The starting design is an 86-residue helical minibinder that lies against the helices of a PTS cellobiose transporter subunit IIA from Bacillota.

Target: MEALYEASFTLIGIAGDSKAESMQAIDCCKQGDFEGARKHLAAADETMVKAHDAQTEMLQQEAEGNPVPVNIILVHAQDHLTMAQVMRDMAEQFMDLYQTVQTLKESK

Starting binder: MREELREYIDLVRRLKREGTSRYDAYEEVAAFARERLGDDEDGLLALFGFVLVFMPDDRFLYDYARARFAEAGRADLFDEFLAAAR

The predicted pose of the binder on its target:
Amino acid sequence: MEALYEASFTLIGIAGDSKAESMQAIDCCKQGDFEGARKHLAAADETMVKAHDAQTEMLQQEAEGNPVPVNIILVHAQDHLTMAQVMRDMAEQFMDLYQTVQTLKESK
Amino acid sequence: MREELREYIDLVRRLKREGTSRYDAYEEVAAFARERLGDDEDGLLALFGFVLVFMPDDRFLYDYARARFAEAGRADLFDEFLAAAR
Repeated sequence: MEALYEASFTLIGIAGDSKAESMQAIDCCKQGDFEGARKHLAAADETMVKAHDAQTEMLQQEAEGNPVPVNIILVHAQDHLTMAQVMRDMAEQFMDLYQTVQTLKESK
Repeated sequence: MREELREYIDLVRRLKREGTSRYDAYEEVAAFARERLGDDEDGLLALFGFVLVFMPDDRFLYDYARARFAEAGRADLFDEFLAAAR
């Protein structure tokens, strides 16, 4: 079991879970369930805290002179974390849009 | 197949079936691999096997794992994990 791959798979798993929460939030918005959508966005944020903690540990190791080795799997993991954050931000924009649409429909 | 690997595959299959989050599932299978499979090639391949089951839509990871199993001469094990992903 190599620590290099363990860190990468941890980050990829976190990103996948966070992306899934953001997609669930959008699905809730489509159904008019904005309370559910907010709960899923909060869950996405909480999931990403785990990624932040893991990255902080890697940064601390590097500052102490023990950098985590970089390979293509770690690069891939970082890409997925960035995509998870983008998806989370976009899900919030979709929530705002769906709320506006709902308000317009109710104002007829 | 080594008995611990079959137990690992059964664990991965159960966690997938139960809808376990990727993070929680990884923590559990990584602990199993560390304690029961060790730091040898089987332990590493087990972790790539987890990826095949829990991130089946990631083409990059699929191709990478396929190459690692092929290098190890373990196409049989790769097929077992693909079957578990279904």

All structures and binding effects here come from computation, and none has been measured.

The binder's helix 2 runs along target E6 to D17, with salt bridges from R34 to E6 and from R22 to D17. Helix 3 covers target Y5 and F9, while the following loop and helix 4 reach target I12, I72, I73, H76 and H80. Each mutant is built on and compared with the reference, meaning the best design so far.

Introducing R22Y, V51I and F60A into the binder decreases its predicted affinity. In the reference, R22 lies over target G13 and G16 and pairs with D17, V51 rests on target F9, and F60 covers target I72, I73 and H76. Tyrosine cannot form the salt bridge and alanine has far less surface to bury, but the mutant has no reliable pose, so these are only possible causes.

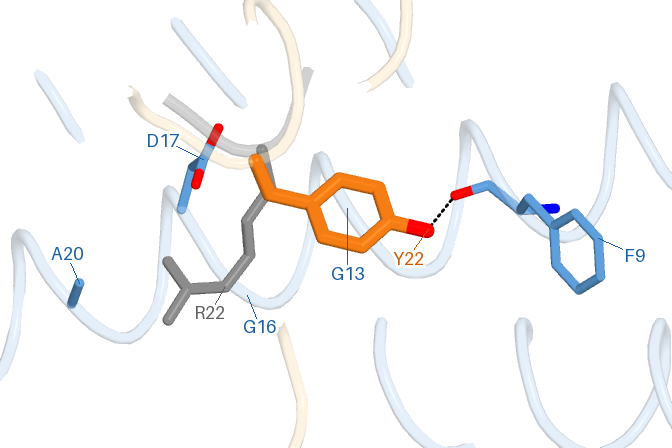
R22Y beside target F9, G13, G16, D17 and A20, with the old side chain gray, the new one orange and target residues blue. Here and below, any dashes link polar atoms that lie close in one sampled model; the description keeps to bonds found in a majority of the models.

What L44M, F48M, M55A and L61V do, basically, is sharply reduce predicted binding. The original side chains form a hydrophobic layer over target Y5, F9, I12 and H76. Shortening some and making others more flexible may loosen that layer, though no dependable pose emerges to check this against.

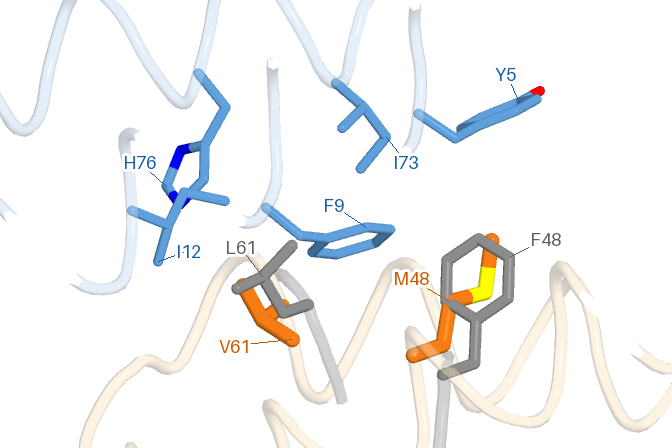
L61V and F48M with target Y5, F9, I12, I73 and H76.

With A33M, D40W and D58S, computed binding deteriorates greatly versus the reference. Binder A33 only grazes target M1 and D40 has no lasting contact, whereas D58 hydrogen-bonds to target H76 and H80. That makes D58S the natural suspect, but the mutations come together and the mutant's placement is uncertain.

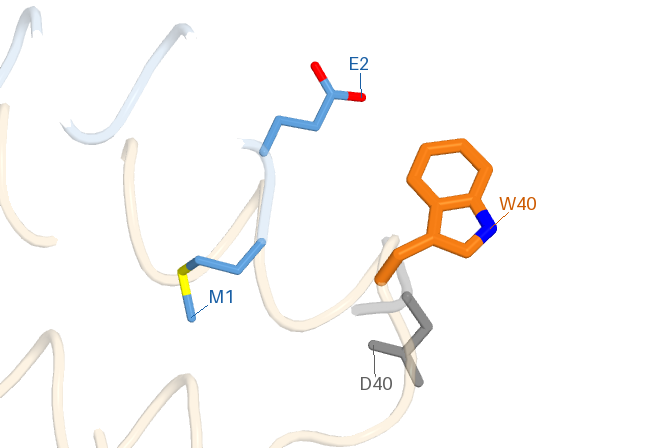
D40W near target M1 and E2, with the mutant laid onto the reference pose.

Introducing F50W greatly increases predicted affinity. The phenylalanine on helix 3 makes no consistent contact with the target, while the tryptophan reaches F9 and G13. Glycine has no side chain and leaves a shallow hollow on a helix, which the larger indole probably fills. Binder S21 also picks up a hydrogen bond to target D17. This mutant becomes the reference.

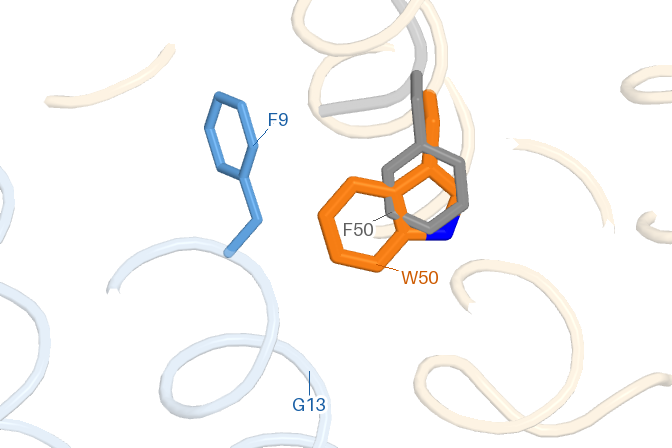
F50W with target F9 and G13.

What D58Q does is cut predicted binding drastically. In the current reference, this loop aspartate hydrogen-bonds to target H76, and with glutamine the complex cannot be placed reliably. Glutamine can also hydrogen-bond, but it is longer and neutral, so the site seems to need aspartate's reach, its charge or both.

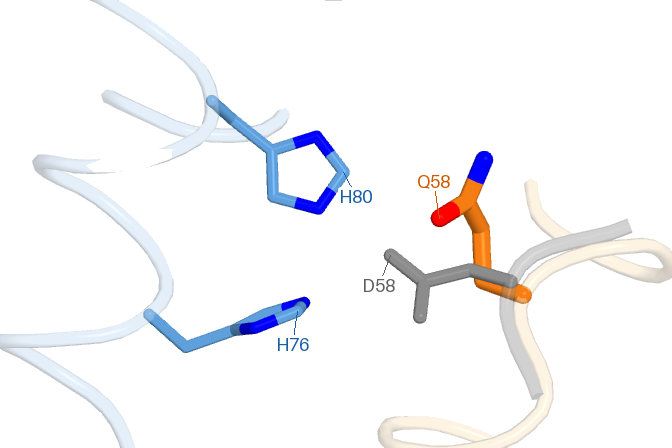
D58Q with target H76 and H80.

With Y26V, A30I and A75T, modelled binding improves over the reference. Valine keeps the tyrosine's contacts with target F9 and T10, and one helical turn along, isoleucine reaches target E6, which alanine does not. Binder T75 stays off the interface, and Y64 loses target I72. Redistributing bulk along helix 2 may give a closer fit, although no mutation is tested alone. All three carry forward.

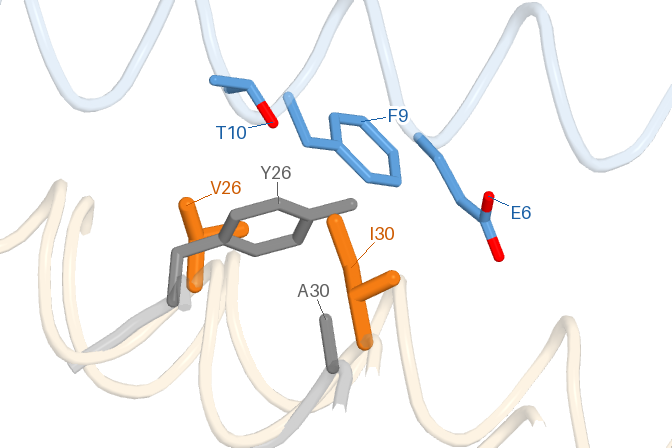
Y26V and A30I with target E6, F9 and T10.

Introducing R22P, L47S, F60L and Y64A lowers predicted affinity by a wide margin. Proline keeps only target G13, giving up G16, the D17 salt bridge and, since it has no amide hydrogen, the backbone hydrogen bond to D17. The other, smaller side chains also retreat: S47 from target E6, L60 from I72, and A64 from Y5 and largely from I73. Binder W50 loses target G13 too, and a new contact between Y23 and target D17 apparently cannot compensate.

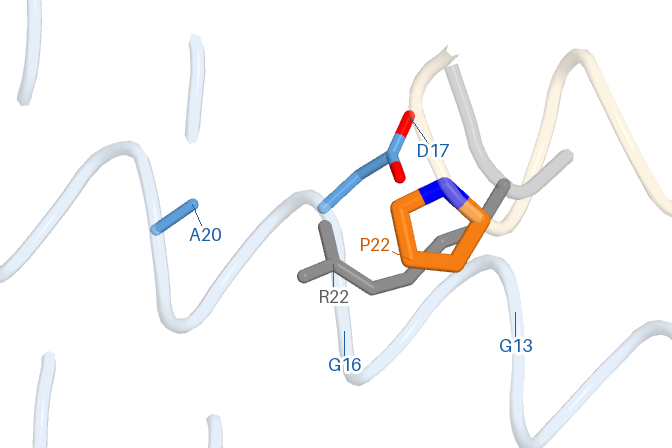
R22P with target G13, G16, D17 and A20.

What R34Y does, basically, is reduce predicted binding. Tyrosine hydrogen-bonds to target E6 and lies against it, and binder F60 gains target I73, but the salt bridge to E6 is gone. The likely lesson is that a positive charge is worth more beside this glutamate than a neutral hydrogen bond with extra packing.

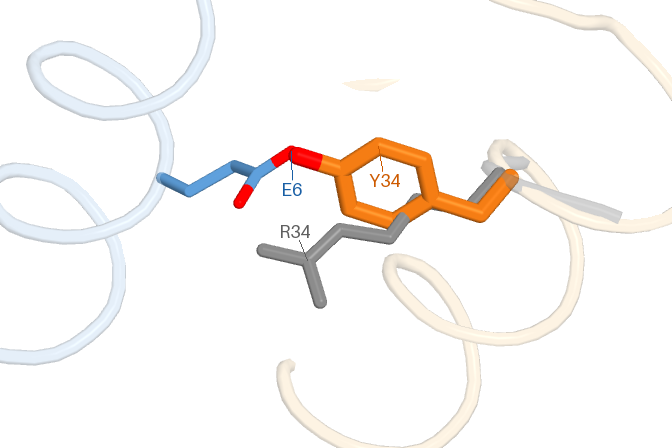
R34Y with target E6.

With D58Y, computed binding falls far below the reference. The ring leans on target H80 but replaces neither the hydrogen bonds to H76 and H80 nor the packing against H76. As with glutamine, a longer, uncharged side chain seems a poor match for these histidines.

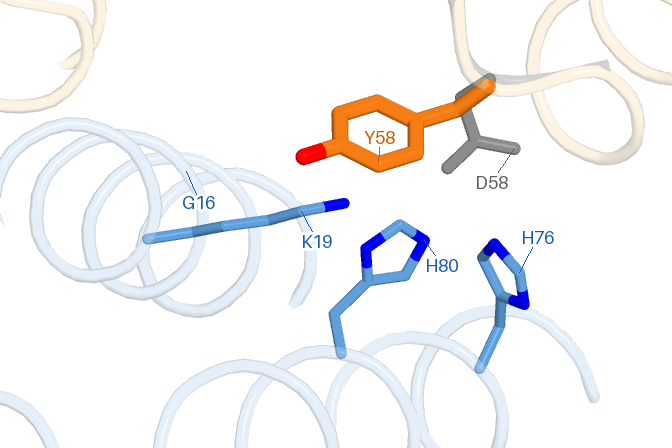
D58Y with target G16, K19, H76 and H80.

Introducing S21D, R34W and Y64E strongly decreases predicted affinity. Where serine only brushes target D17, aspartate puts a like charge beside it. W34 trades the salt bridge with target E6 for a hydrogen bond and packing, much as tyrosine does. E64 loses the hydrogen bond to target Y5 and most of its contact with I73. Any of these could contribute.

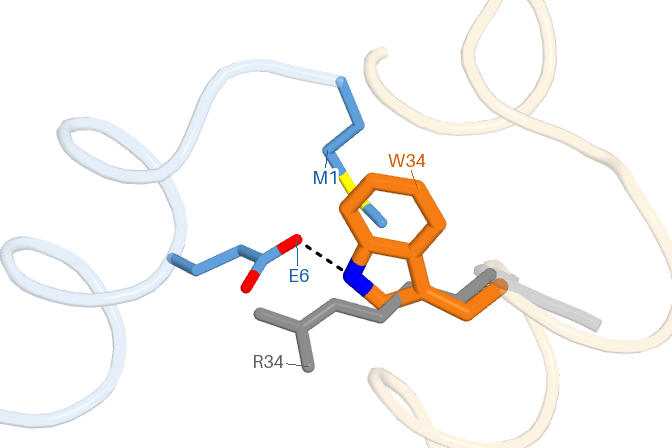
R34W with target M1 and E6.

What R22N, Y23A, F60L and Y64M do is weaken modelled binding. Asparagine finds a hydrogen bond to the backbone of target G13 but forfeits the D17 salt bridge. A23 keeps its backbone bond to target D17 while vacating T10, I14 and K50. L60 loses target I72, which M64 picks up, though without tyrosine's bond to Y5. Binder V26, F48 and W50 also shed contacts, suggesting a generally looser fit.

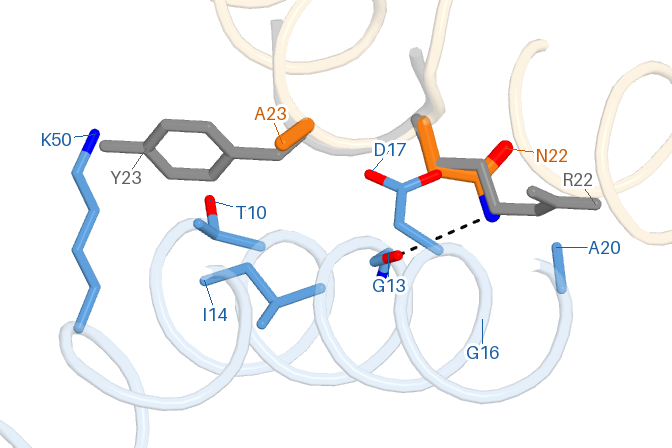
R22N and Y23A with target T10, G13, I14, G16, D17, A20 and K50.

With R22P, L61I and R68A, predicted binding deteriorates versus the reference. Proline again gives up the bonds to target D17, I61 loses target I12, and neither A68 nor Y64 hydrogen-bonds to target Y5. Binder Y23 gains a backbone bond to target G13 and contact with D17, but binder D24 now sits near D17 as well, where repulsion may add to the cost.

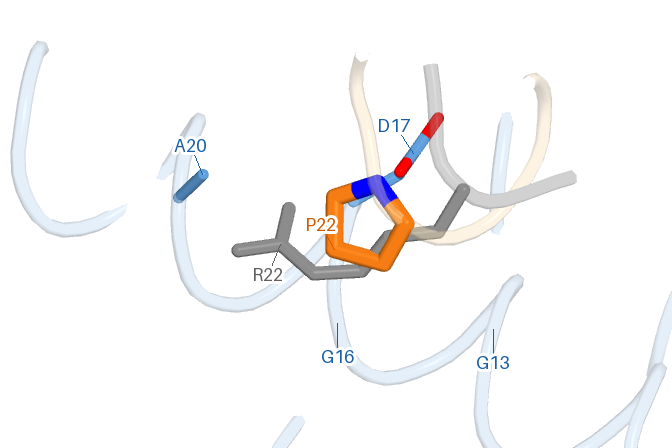
R22P with target G13, G16, D17 and A20.

Introducing E27Q, G43A, V51A and L82V increases predicted affinity. Q27 makes a new hydrogen bond to target T10, A43 skims target E2 just as glycine does, and V82 is away from the interface. A51 nearly lets go of target F9, yet binder W50 gains target I12, M55 gains G16 and F60 gains I73. Perhaps the smaller residue lets its neighbors settle closer, though the credit cannot be divided. Binder F48, Y64 and R68 all lose their contacts with target Y5, so those appear dispensable here. This mutant is the new reference.

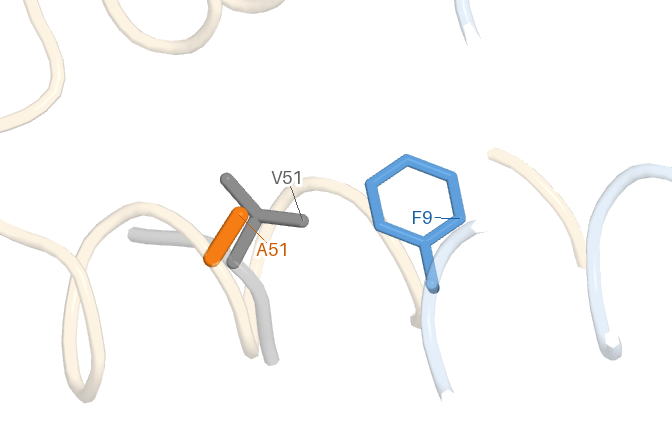
V51A with target F9.

What Y23R, V26L and R34A do is severely reduce predicted binding. They replace the ring lying on target T10, I14 and K50, enlarge the valine against F9 and T10, and remove the salt bridge to E6. Arginine near target K50 could also be repelled, but without a trustworthy pose this remains conjecture.

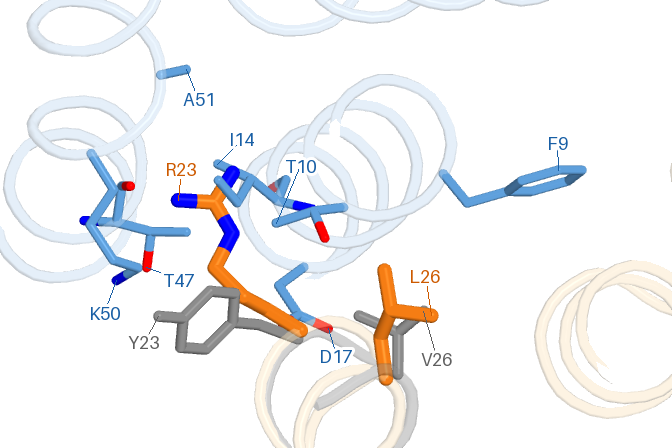
Y23R and V26L near target F9, T10, I14, D17, T47, K50 and A51, with the mutant laid onto the reference pose.

With S21H, R22N, F48I and F60N, computed binding drops below the reference. H21 only brushes target D17 and E21, and N22 again swaps the D17 salt bridge for a bond to the G13 backbone. I48 keeps target F9 but not I73, while polar N60 leaves target I72 and I73 and hardly reaches H76. Uncovering those isoleucines is plausibly costly, and binder V26, Q27 and L47 lose contacts too.

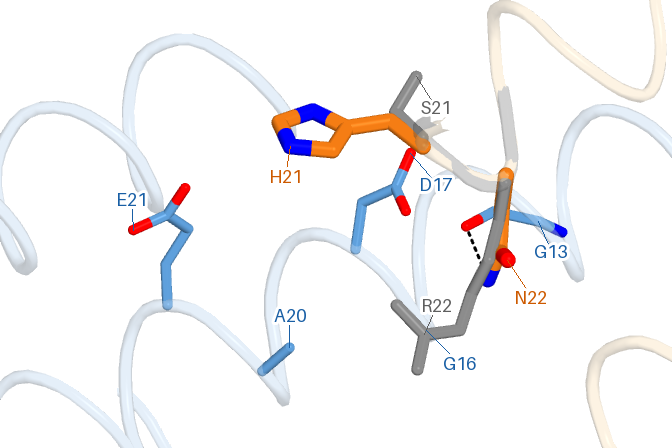
R22N and S21H with target G13, G16, D17, A20 and E21.

Introducing R22H, Q27Y, M55I and D58F greatly decreases predicted affinity. Histidine retains arginine's packing, but its link to target D17 is a hydrogen bond instead of a salt bridge. Y27 loses target T10 and I55 loses G16. F58 touches target F9 and H76 without hydrogen-bonding to either histidine, and nearby F60 comes off target I72 and I73. Binder D57 gains a salt bridge to target K19, apparently too little to make up for this. The result fits the other replacements of D58, though it does not isolate that one.

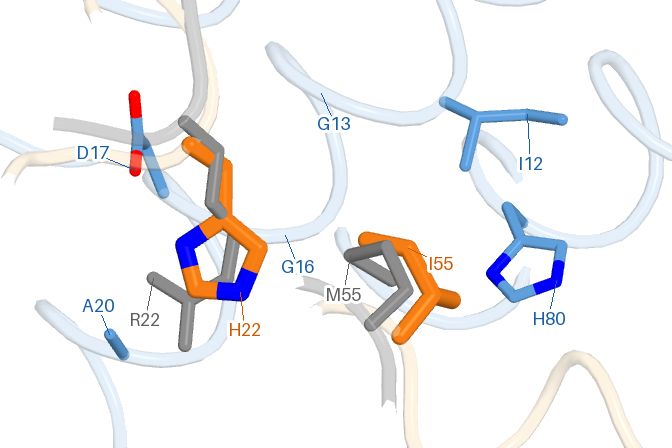
R22H and M55I with target I12, G13, G16, D17, A20 and H80.

The best design overall carries Y26V, E27Q, A30I, G43A, F50W, V51A, A75T and L82V. It is predicted to bind far better than the start, with a confidently modelled interface.

Final binder: MREELREYIDLVRRLKREGTSRYDAVQEVIAFARERLGDDEDALLALFGWALVFMPDDRFLYDYARARFAEAGRTDLFDEFVAAAR

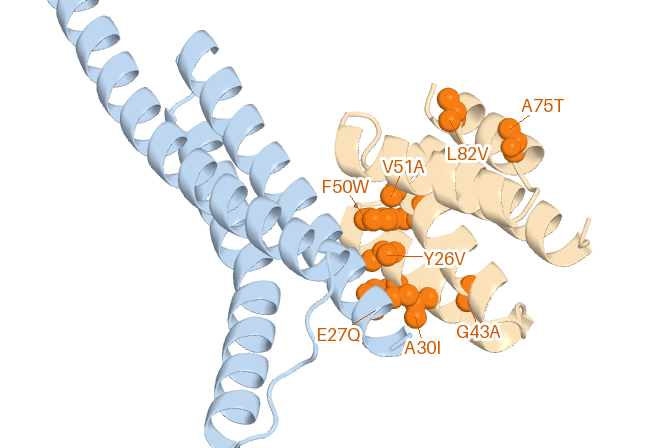
The whole final complex, with the target pale blue, the binder pale orange and side chains that differ from the start as orange spheres.

For this target, the predictions favor a hydrophobic center bordered by well-matched polar groups. The clearest preferences, each tested by single mutations, are tryptophan at binder position 50 over target F9, I12 and G13, aspartate at 58 against target H76 and H80, and arginine at 34 opposite target E6.

Evidence from combined mutations supports keeping R22 at target D17, Y23 over T10, I14 and K50, and large hydrophobic residues at 48, 60, 61 and 64 to cover F9, I12, I72, I73 and H76. It also favors compact V26 and A51 near target F9, I30 against E6, and Q27 as a partner for T10. The changes to avoid are trading salt bridges for neutral contacts, replacing D58, placing acidic residues beside target D17, and thinning the cover over the target's isoleucines.